Scientist: The target is an SRPBCC domain-containing protein from Actinomycetes. Which site are we looking at?

Colleague: A largely hydrophobic patch. The target's helical residues A126, A127, L130, F131, P133, M134, L135, R137 and N138 are joined by strand residues M71, T75 and R76 and loop residues N74 and L97.

Scientist: The target sequence is: MSTIRWPAGHTPDGAAIHVVNTGTTTAPPEAVWTWLIRPDHWAEYYGNVKKVKHISGPWPEVAIGSTFSWMTFNTRVTTKVTEFDPYARLAWTGGGLGSVGHHAWRLTPTGDGRTEIHTEETQRGAASRLFAPMLRRNMRTWHQRWVDELAVIAAGGRRP

The starting 63-residue minibinder is: MDIIDAIAAILEYLLENADDDEFDQFADMTLDYFNDEDFSDEDAAELLAILDEFRDRFRRRRR

The predicted pose of the binder on its target:
């Protein structure tokens, strides 16, 4: 069951695309968080990120209202942080090519000393519907790489 | 509506609402989709003709 706080208009019901990815790490939530809130360092561990550019709001550590653009899936997207609960929840709304998406992260300490990393994204719009089979497959694959590499880099003891 | 008709409809929208970079990104995504899926030679040829037509129309709107 998803515990993501979906804004109105971004819920999974009726979305063209909805992907869910999870993983675990031995790192505490603070260590995972430190990497997650630095878009300028995402490319160090996640290969599907290029050309991150600050637009407005808090930076380089993002917070509510931080707005930036970046390339992912060979598409330039503009992104605004809409949920920010330190060490626990981060979400943003983004768009490009006539599509809009909401991408949310949740970090949960487990009872065995690890951290669960949970992420979901929904997308809507004509391009998302048209290319849904390809985009859904690619998003599942790449977002799992994101989760797995975040889990690894967070456990390595280094900070961005 | 078949996929070619849907692509053409989006290209008509982009002609009035997008810059050259946005057009190029959509064209590339469309070609990637056709390469990633198993489309007929006829559909692939029709797609290329439509993309060429719209590329010319994009160039003309800037003059």
């Amino acid at each position: 069951m998803s515990t993501i706080r979906w804004p109105a208009g971004h819920t999974p019901d009726g979305a063209a695309i909805h992907v869910v990815n999870t993983g675990t790490t031995t790192a505490p939530p603070e260590a995972v968080w430190t990497w997650l809130i630095r878009p300028d360092h995402w490319a160090e561990y996640y290969g599907n990120v290029k050309k991150v550019k600050h637009i407005s709001g808090p930076w380089p550590e993002v917070a509510i209202g931080s707005t930036f653009s970046w390339m992912t899936f060979n598409t330039r997207v503009t992104t605004k942080v809409t949920e920010f609960d330190p060490y626990a929840r981060l979400a943003w709304t983004g768009g490009g090519l006539g599509s809009v998406g909401h991408h949310a992260w949740r970090l949960t300490p487990t009872g065995d000393g690890r951290t669960e990393i949970h992420t979901e994204e929904t997308q809507r719009g004509a391009a998302s519907r048209l290319f849904a089979p390809m985009l859904r497959r690619n998003m599942r694959t790449w977002h799992q790489r994101w989760v797995d590499e975040l889990a690894v880099i967070a456990a390595g003891g280094r900070r961005p | 509506m078949d996929i070619i008709d849907a692509i053409a409809a989006i290209l008509e929208y982009l002609l009035e609402n997008a810059d050259d970079d946005e057009f190029d990104q959509f064209a590339d995504m469309t070609l990637d989709y056709f390469n990633d899926e198993d489309f007929s030679d006829e559909d692939a040829a029709e797609l290329l003709a439509i993309l060429d037509e719209f590329r010319d129309r994009f160039r003309r709107r800037r003059r």

Colleague: All structures and outcomes here are computed, with no experimental confirmation. The best design so far is the parent sequence, against which each candidate is compared. From here on, residues are the binder's unless marked as the target's.

Scientist: The start has no reliable pose, so T30 in helix 2 has no assignable contacts. Does T30M leave the prospects for binding intact?

Colleague: No, it impairs predicted binding. The pose remains uncertain, so contacts offer no explanation.

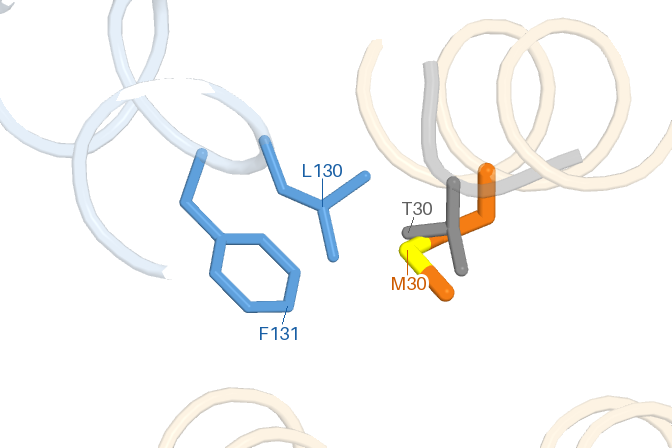
T30M near target L130 and F131, overlaid on the candidate's pose, with the old side chain gray, the new orange and target residues blue. Each close-up shows one of several predicted models, with close polar atoms joined by dashes; some don't hold up in repeat predictions, and the text doesn't count them.

Scientist: What's the binding outcome of I10V in helix 1 with M29A and Y33Q in helix 2?

Colleague: A predicted reduction, again without a dependable pose. All three remove hydrophobic surface, which may matter. The start remains the parent sequence.

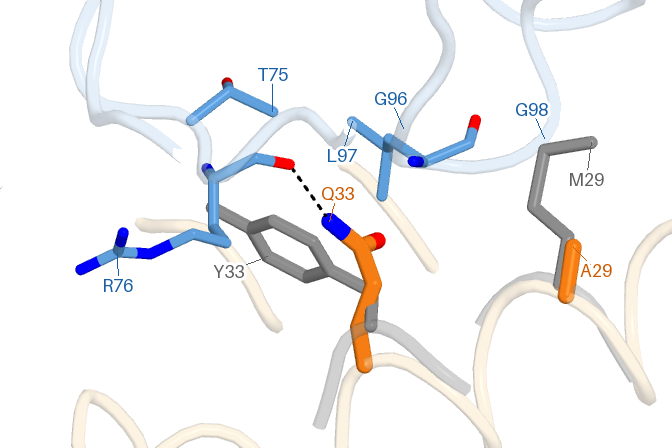
Y33Q and M29A near target T75, R76 and L97, overlaid on the candidate's pose.

Scientist: Tell me what D36F, in helix 2, does to affinity for the target.

Colleague: It raises predicted affinity, and a credible pose appears, with F36 against target P133, M134 and R137. A ring probably suits proline, methionine and arginine's aliphatic stem better than a carboxylate does. This becomes the parent sequence.

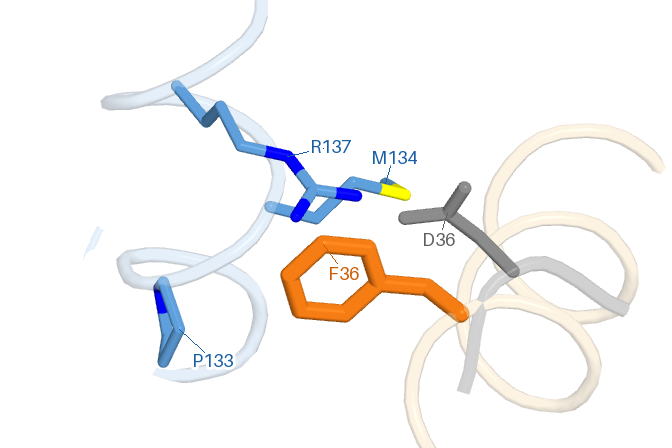
D36F with target P133, M134 and R137.

Scientist: In helix 2, Q25 hydrogen-bonds to the target's R76 backbone and touches its L97, while F26 meets target L97 and F131. Does the Q25D, F26V candidate lose affinity?

Colleague: Yes, much predicted affinity is lost, along with the defined pose. Both side chains shorten and may no longer reach their partners.

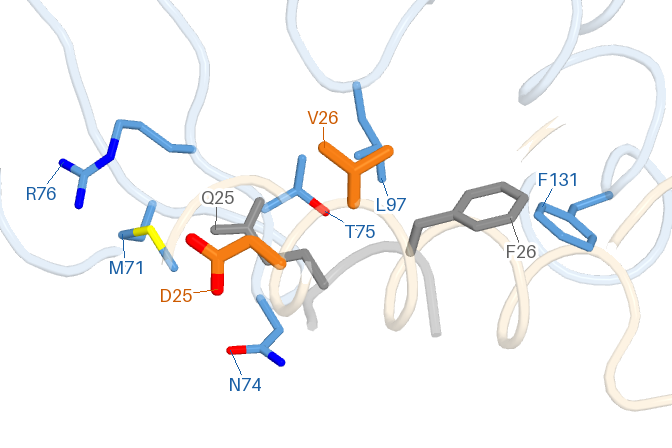
Q25D and F26V on the parent's pose, near target R76, L97 and F131.

Scientist: E22 grazes target L97, and Y33 rests on target F131 and M134. Do E22K and Y33R, with F26L and F36M at the two contacting phenylalanines, leave binding intact?

Colleague: No, they severely impair modelled binding and leave the placement uncertain. Losing three aromatic rings is a plausible cause, though the added positive charge could contribute.

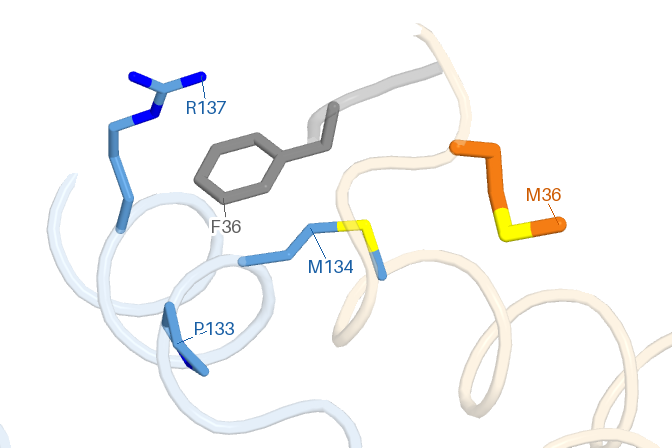
F36M on the parent's pose, near target P133, M134 and R137.

Scientist: What's the binding outcome of E22N, Q25A and F26T, all at positions touching target L97?

Colleague: A large predicted reduction, with no reliable pose. Alanine cannot make a side-chain hydrogen bond, and threonine probably covers the hydrophobic patch poorly.

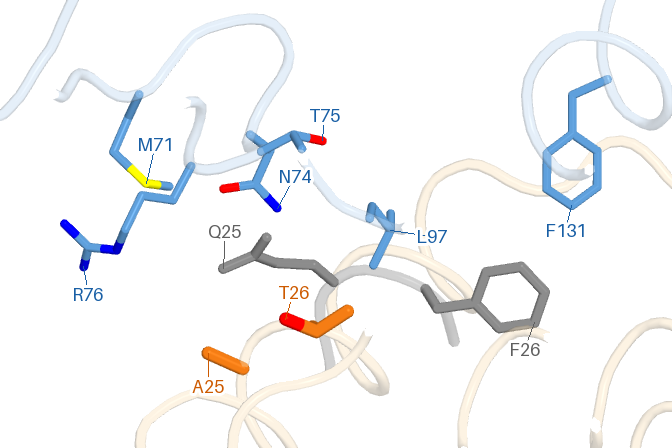
Q25A and F26T on the parent's pose, near target R76, L97 and F131.

Scientist: T30 brushes target F131, which Y33 also contacts. Tell me what T30V with Y33I does to affinity.

Colleague: The pair sharply lowers predicted affinity and unsettles the pose. Both newcomers are hydrophobic, so shape may matter as much as greasiness.

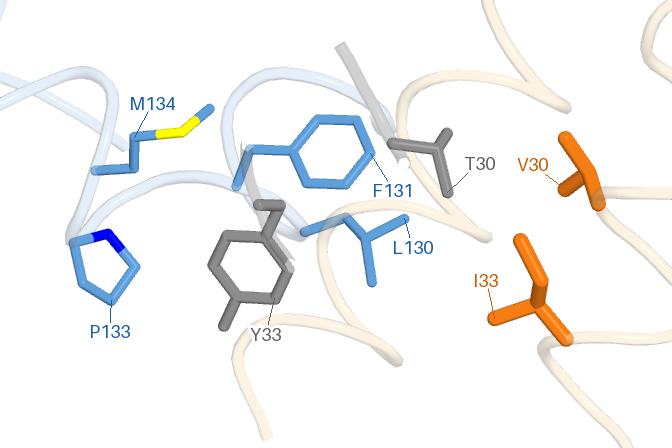
Y33I and T30V on the parent's pose, near target F131 and M134.

Scientist: M29 lies against target L97 and F131, and D32 against target M134. Does a candidate with M29I and D32N, plus the interface ring swaps Y33W and F36Y, lose affinity?

Colleague: Yes, predicted affinity falls steeply, and no clear pose remains. Branching and larger rings might spoil the fit, but no single substitution can be blamed.

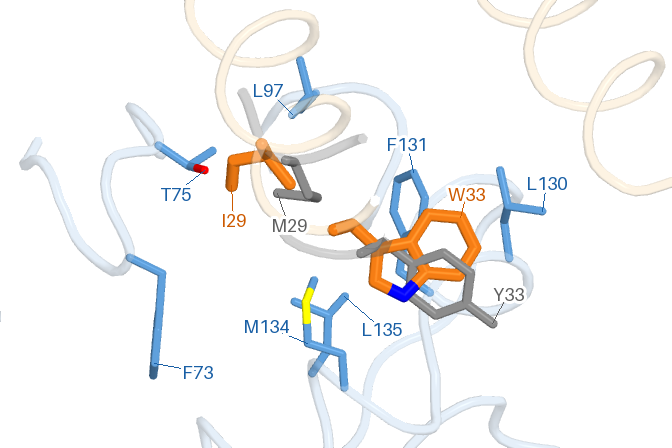
M29I and Y33W on the parent's pose, near target L97, F131 and M134.

Scientist: A6 in helix 1 just reaches target L130. Does A6Q, with D32E beside target M134, leave binding intact?

Colleague: Yes, and it improves predicted binding. Q6 now nestles against target L130, while E32 keeps the target M134 contact and hydrogen-bonds to target N138. Extra reach may help at either position. Both carry forward.

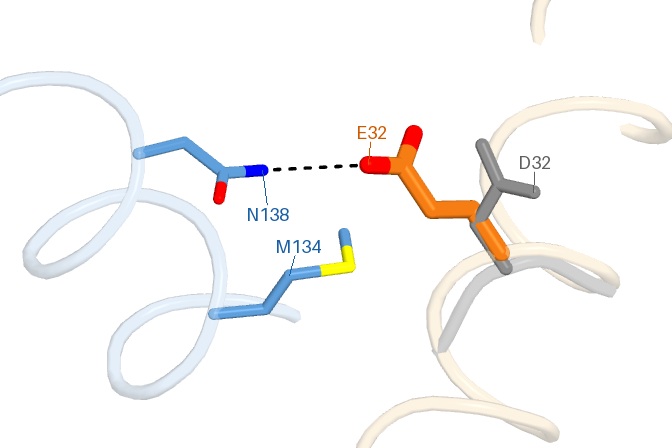
D32E with target M134 and N138.

Scientist: Loop residue A18 has no lasting target contact, Q25 meets target R76 and L97, and T30 skims target F131. What's the binding outcome of A18G, Q25E and T30S?

Colleague: A predicted improvement, so all three join the parent sequence. E25 retains both contacts and adds target T75, while the contacts at 18 and 30 are unchanged. The added packing, or negative charge near target R76, may help, but E25's share isn't isolated.

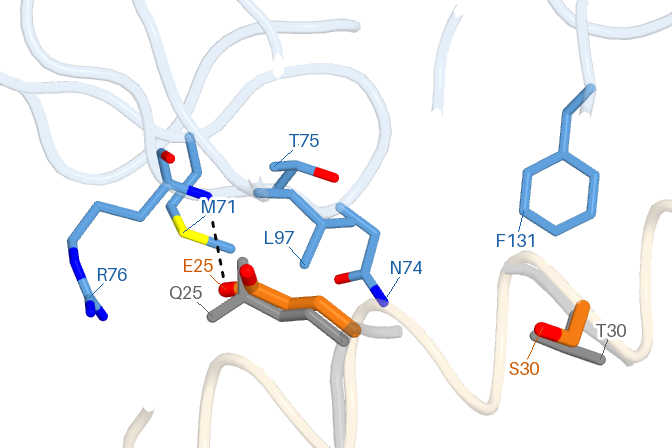
Q25E and T30S with target T75, R76, L97 and F131.

Scientist: E22 still grazes target L97, and L31 in helix 2 is off the interface. Tell me what E22Q with L31V does to affinity.

Colleague: It leaves predicted affinity about unchanged. Q22 grazes the same residue and V31 stays uninvolved, suggesting both are peripheral. Neither is kept.

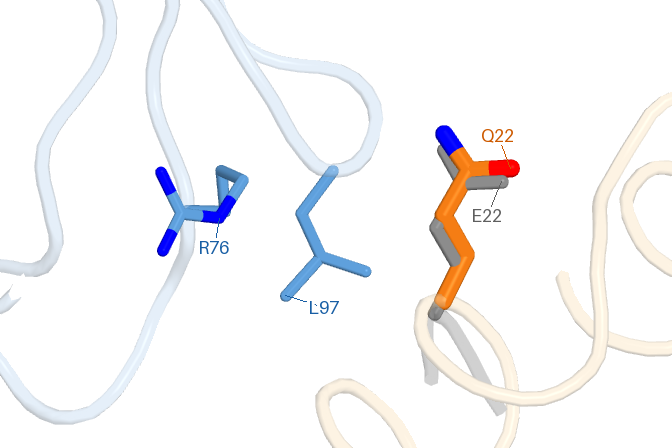
E22Q, from the paired candidate, with target R76 and L97.

Scientist: Does the candidate with E22Q alone lose affinity?

Colleague: No, predicted affinity is preserved, as is the light touch on target L97. This charge seems dispensable. The parent sequence stands.

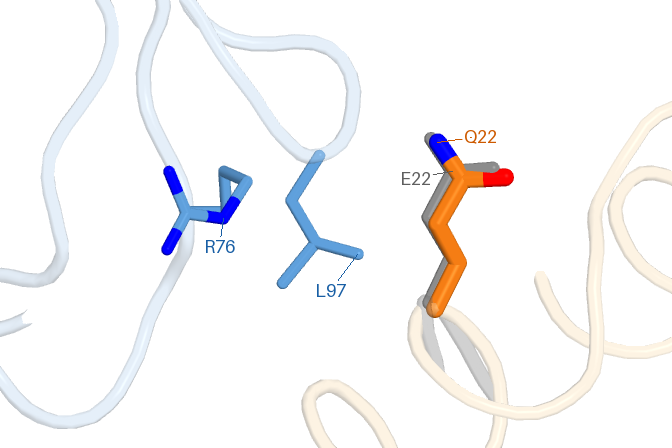
E22Q alone with target R76 and L97.

Scientist: F23 in helix 2 makes no consistent target contact. Does F23I leave binding intact?

Colleague: No, it badly impairs predicted binding, and the pose becomes unreliable. Target contacts don't explain this; F23 may support the binder's own fold.

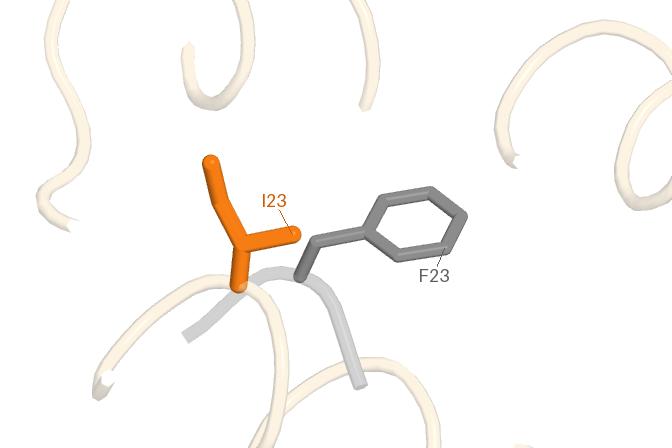
F23I on the parent's pose, with no target residue close enough to draw.

Scientist: I7 in helix 1 brushes target L130 and F131, S30 brushes the latter, and E25 and F36 hold the contacts described. What's the binding outcome of I7P, E25K, S30W and F36L?

Colleague: A large predicted reduction, without a trustworthy pose. Proline could disrupt the helix, lysine repel target R76, tryptophan crowd the interface, or leucine cover too little.

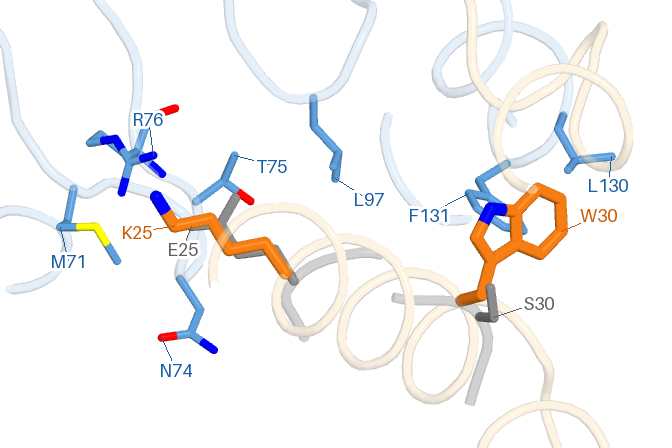
E25K and S30W on the parent's pose, near target R76, L97 and F131.

Scientist: M29 now contacts target L97, F131 and L135, and Y33 still meets target F131 and M134. Tell me what M29L with Y33L does to affinity.

Colleague: It greatly lowers computed affinity, leaving the placement unresolved. Leucine may lack methionine's flexible reach, tyrosine's flat face, or both.

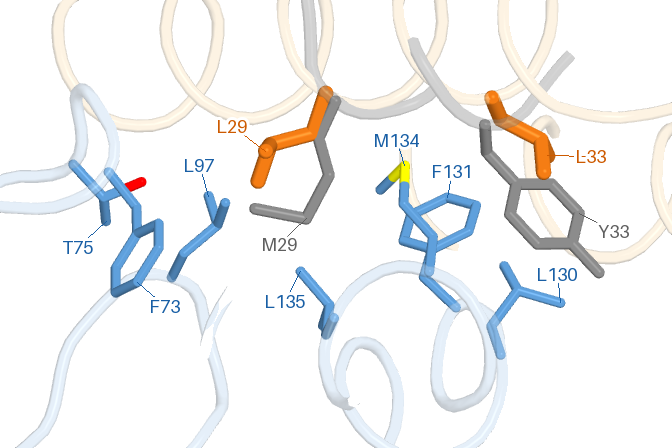
M29L and Y33L on the parent's pose, near target L97, F131, M134 and L135.

Scientist: Take I4F and L15V in helix 1, D20A in helix 2 and F39Y in a loop, all without steady target contacts beforehand. Does that candidate lose affinity?

Colleague: No, it gains predicted affinity and becomes the parent sequence. The four stay off the interface, but I10 now sits against target A126, perhaps because helix 1 settles differently.

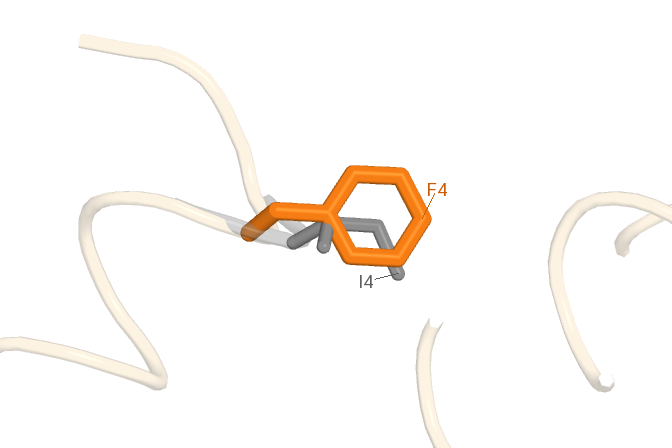
I4F, with no target residue close enough to draw.

Scientist: N17 in helix 1 and L48 in helix 3 also lack regular target partners. Do N17H and L48D leave binding intact?

Colleague: Yes, predicted binding is essentially untouched, probably because both remain outside the interface. Neither carries forward.

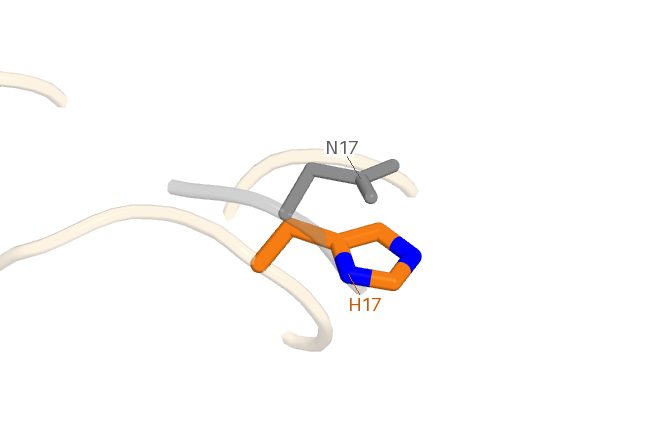
N17H, with no target residue close enough to draw.

Scientist: Q6 rests on target L130, I7 grazes it, and E32 touches target M134, now without its hydrogen bond. What's the binding outcome of Q6M, I7E and E32F?

Colleague: A large predicted reduction, with no settled pose. Charge at position 7 may suit neither the hydrophobic patch nor the binder's core, though the other substitutions could contribute.

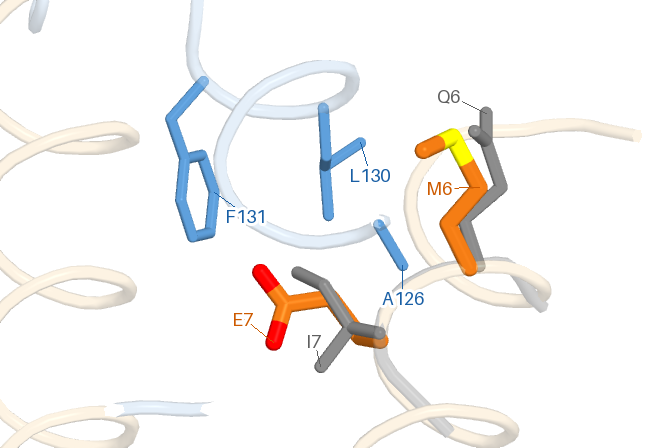
Q6M and I7E on the parent's pose, near target A126, L130 and F131.

Scientist: F26 still contacts target L97 and F131. Tell me what F26W does to affinity.

Colleague: It lowers predicted affinity sharply, and the pose is no longer credible. The bulkier indole probably doesn't fit, so being aromatic seems insufficient.

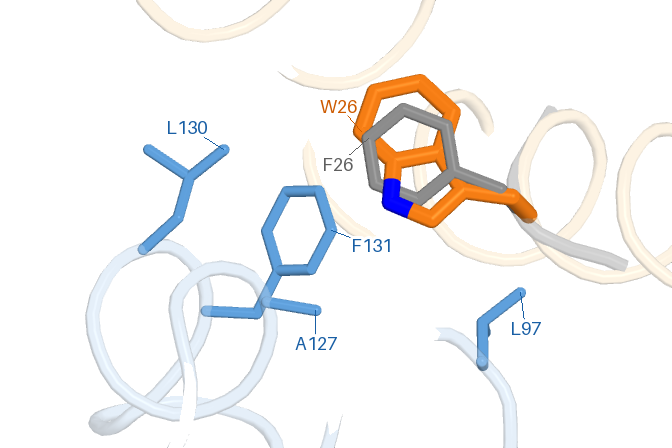
F26W on the parent's pose, near target L97, A127, L130 and F131.

Scientist: Which design is best overall?

Colleague: The one carrying I4F, A6Q, L15V, A18G, D20A, Q25E, T30S, D32E, D36F and F39Y. It is predicted to bind far better than the start, with a confidently modelled interface.

Its sequence is: MDIFDQIAAILEYLVENGDADEFDEFADMSLEYFNFEDYSDEDAAELLAILDEFRDRFRRRRR

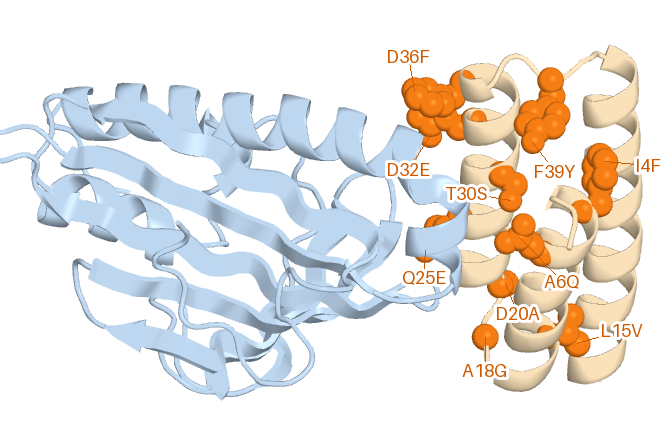
The final complex, with the target pale blue, the binder pale orange and side chains differing from the start as orange spheres.

Scientist: So what does this target want from a binder?

Colleague: The predictions favor a closely fitted hydrophobic face on helix 2: F26 and flexible M29 over target L97 and F131, Y33 over target F131 and M134, and F36 against target P133, M134 and R137. Single substitutions support phenylalanine at 26 and 36, while evidence for 29 and 33 comes from combinations.

They also favor long polar side chains alongside, with E25 reaching the target's R76 backbone and E32 its M134. From helix 1, I3 and Q6 cover target L130, and I10 meets target A126.

Positions 17, 22, 31 and 48 tolerate the substitutions tried. The predictions argue against resizing F26 or replacing F23 with isoleucine and, less directly, against branched aliphatic residues at 29 and 33, lysine or short side chains at 25, and proline or glutamate at 7.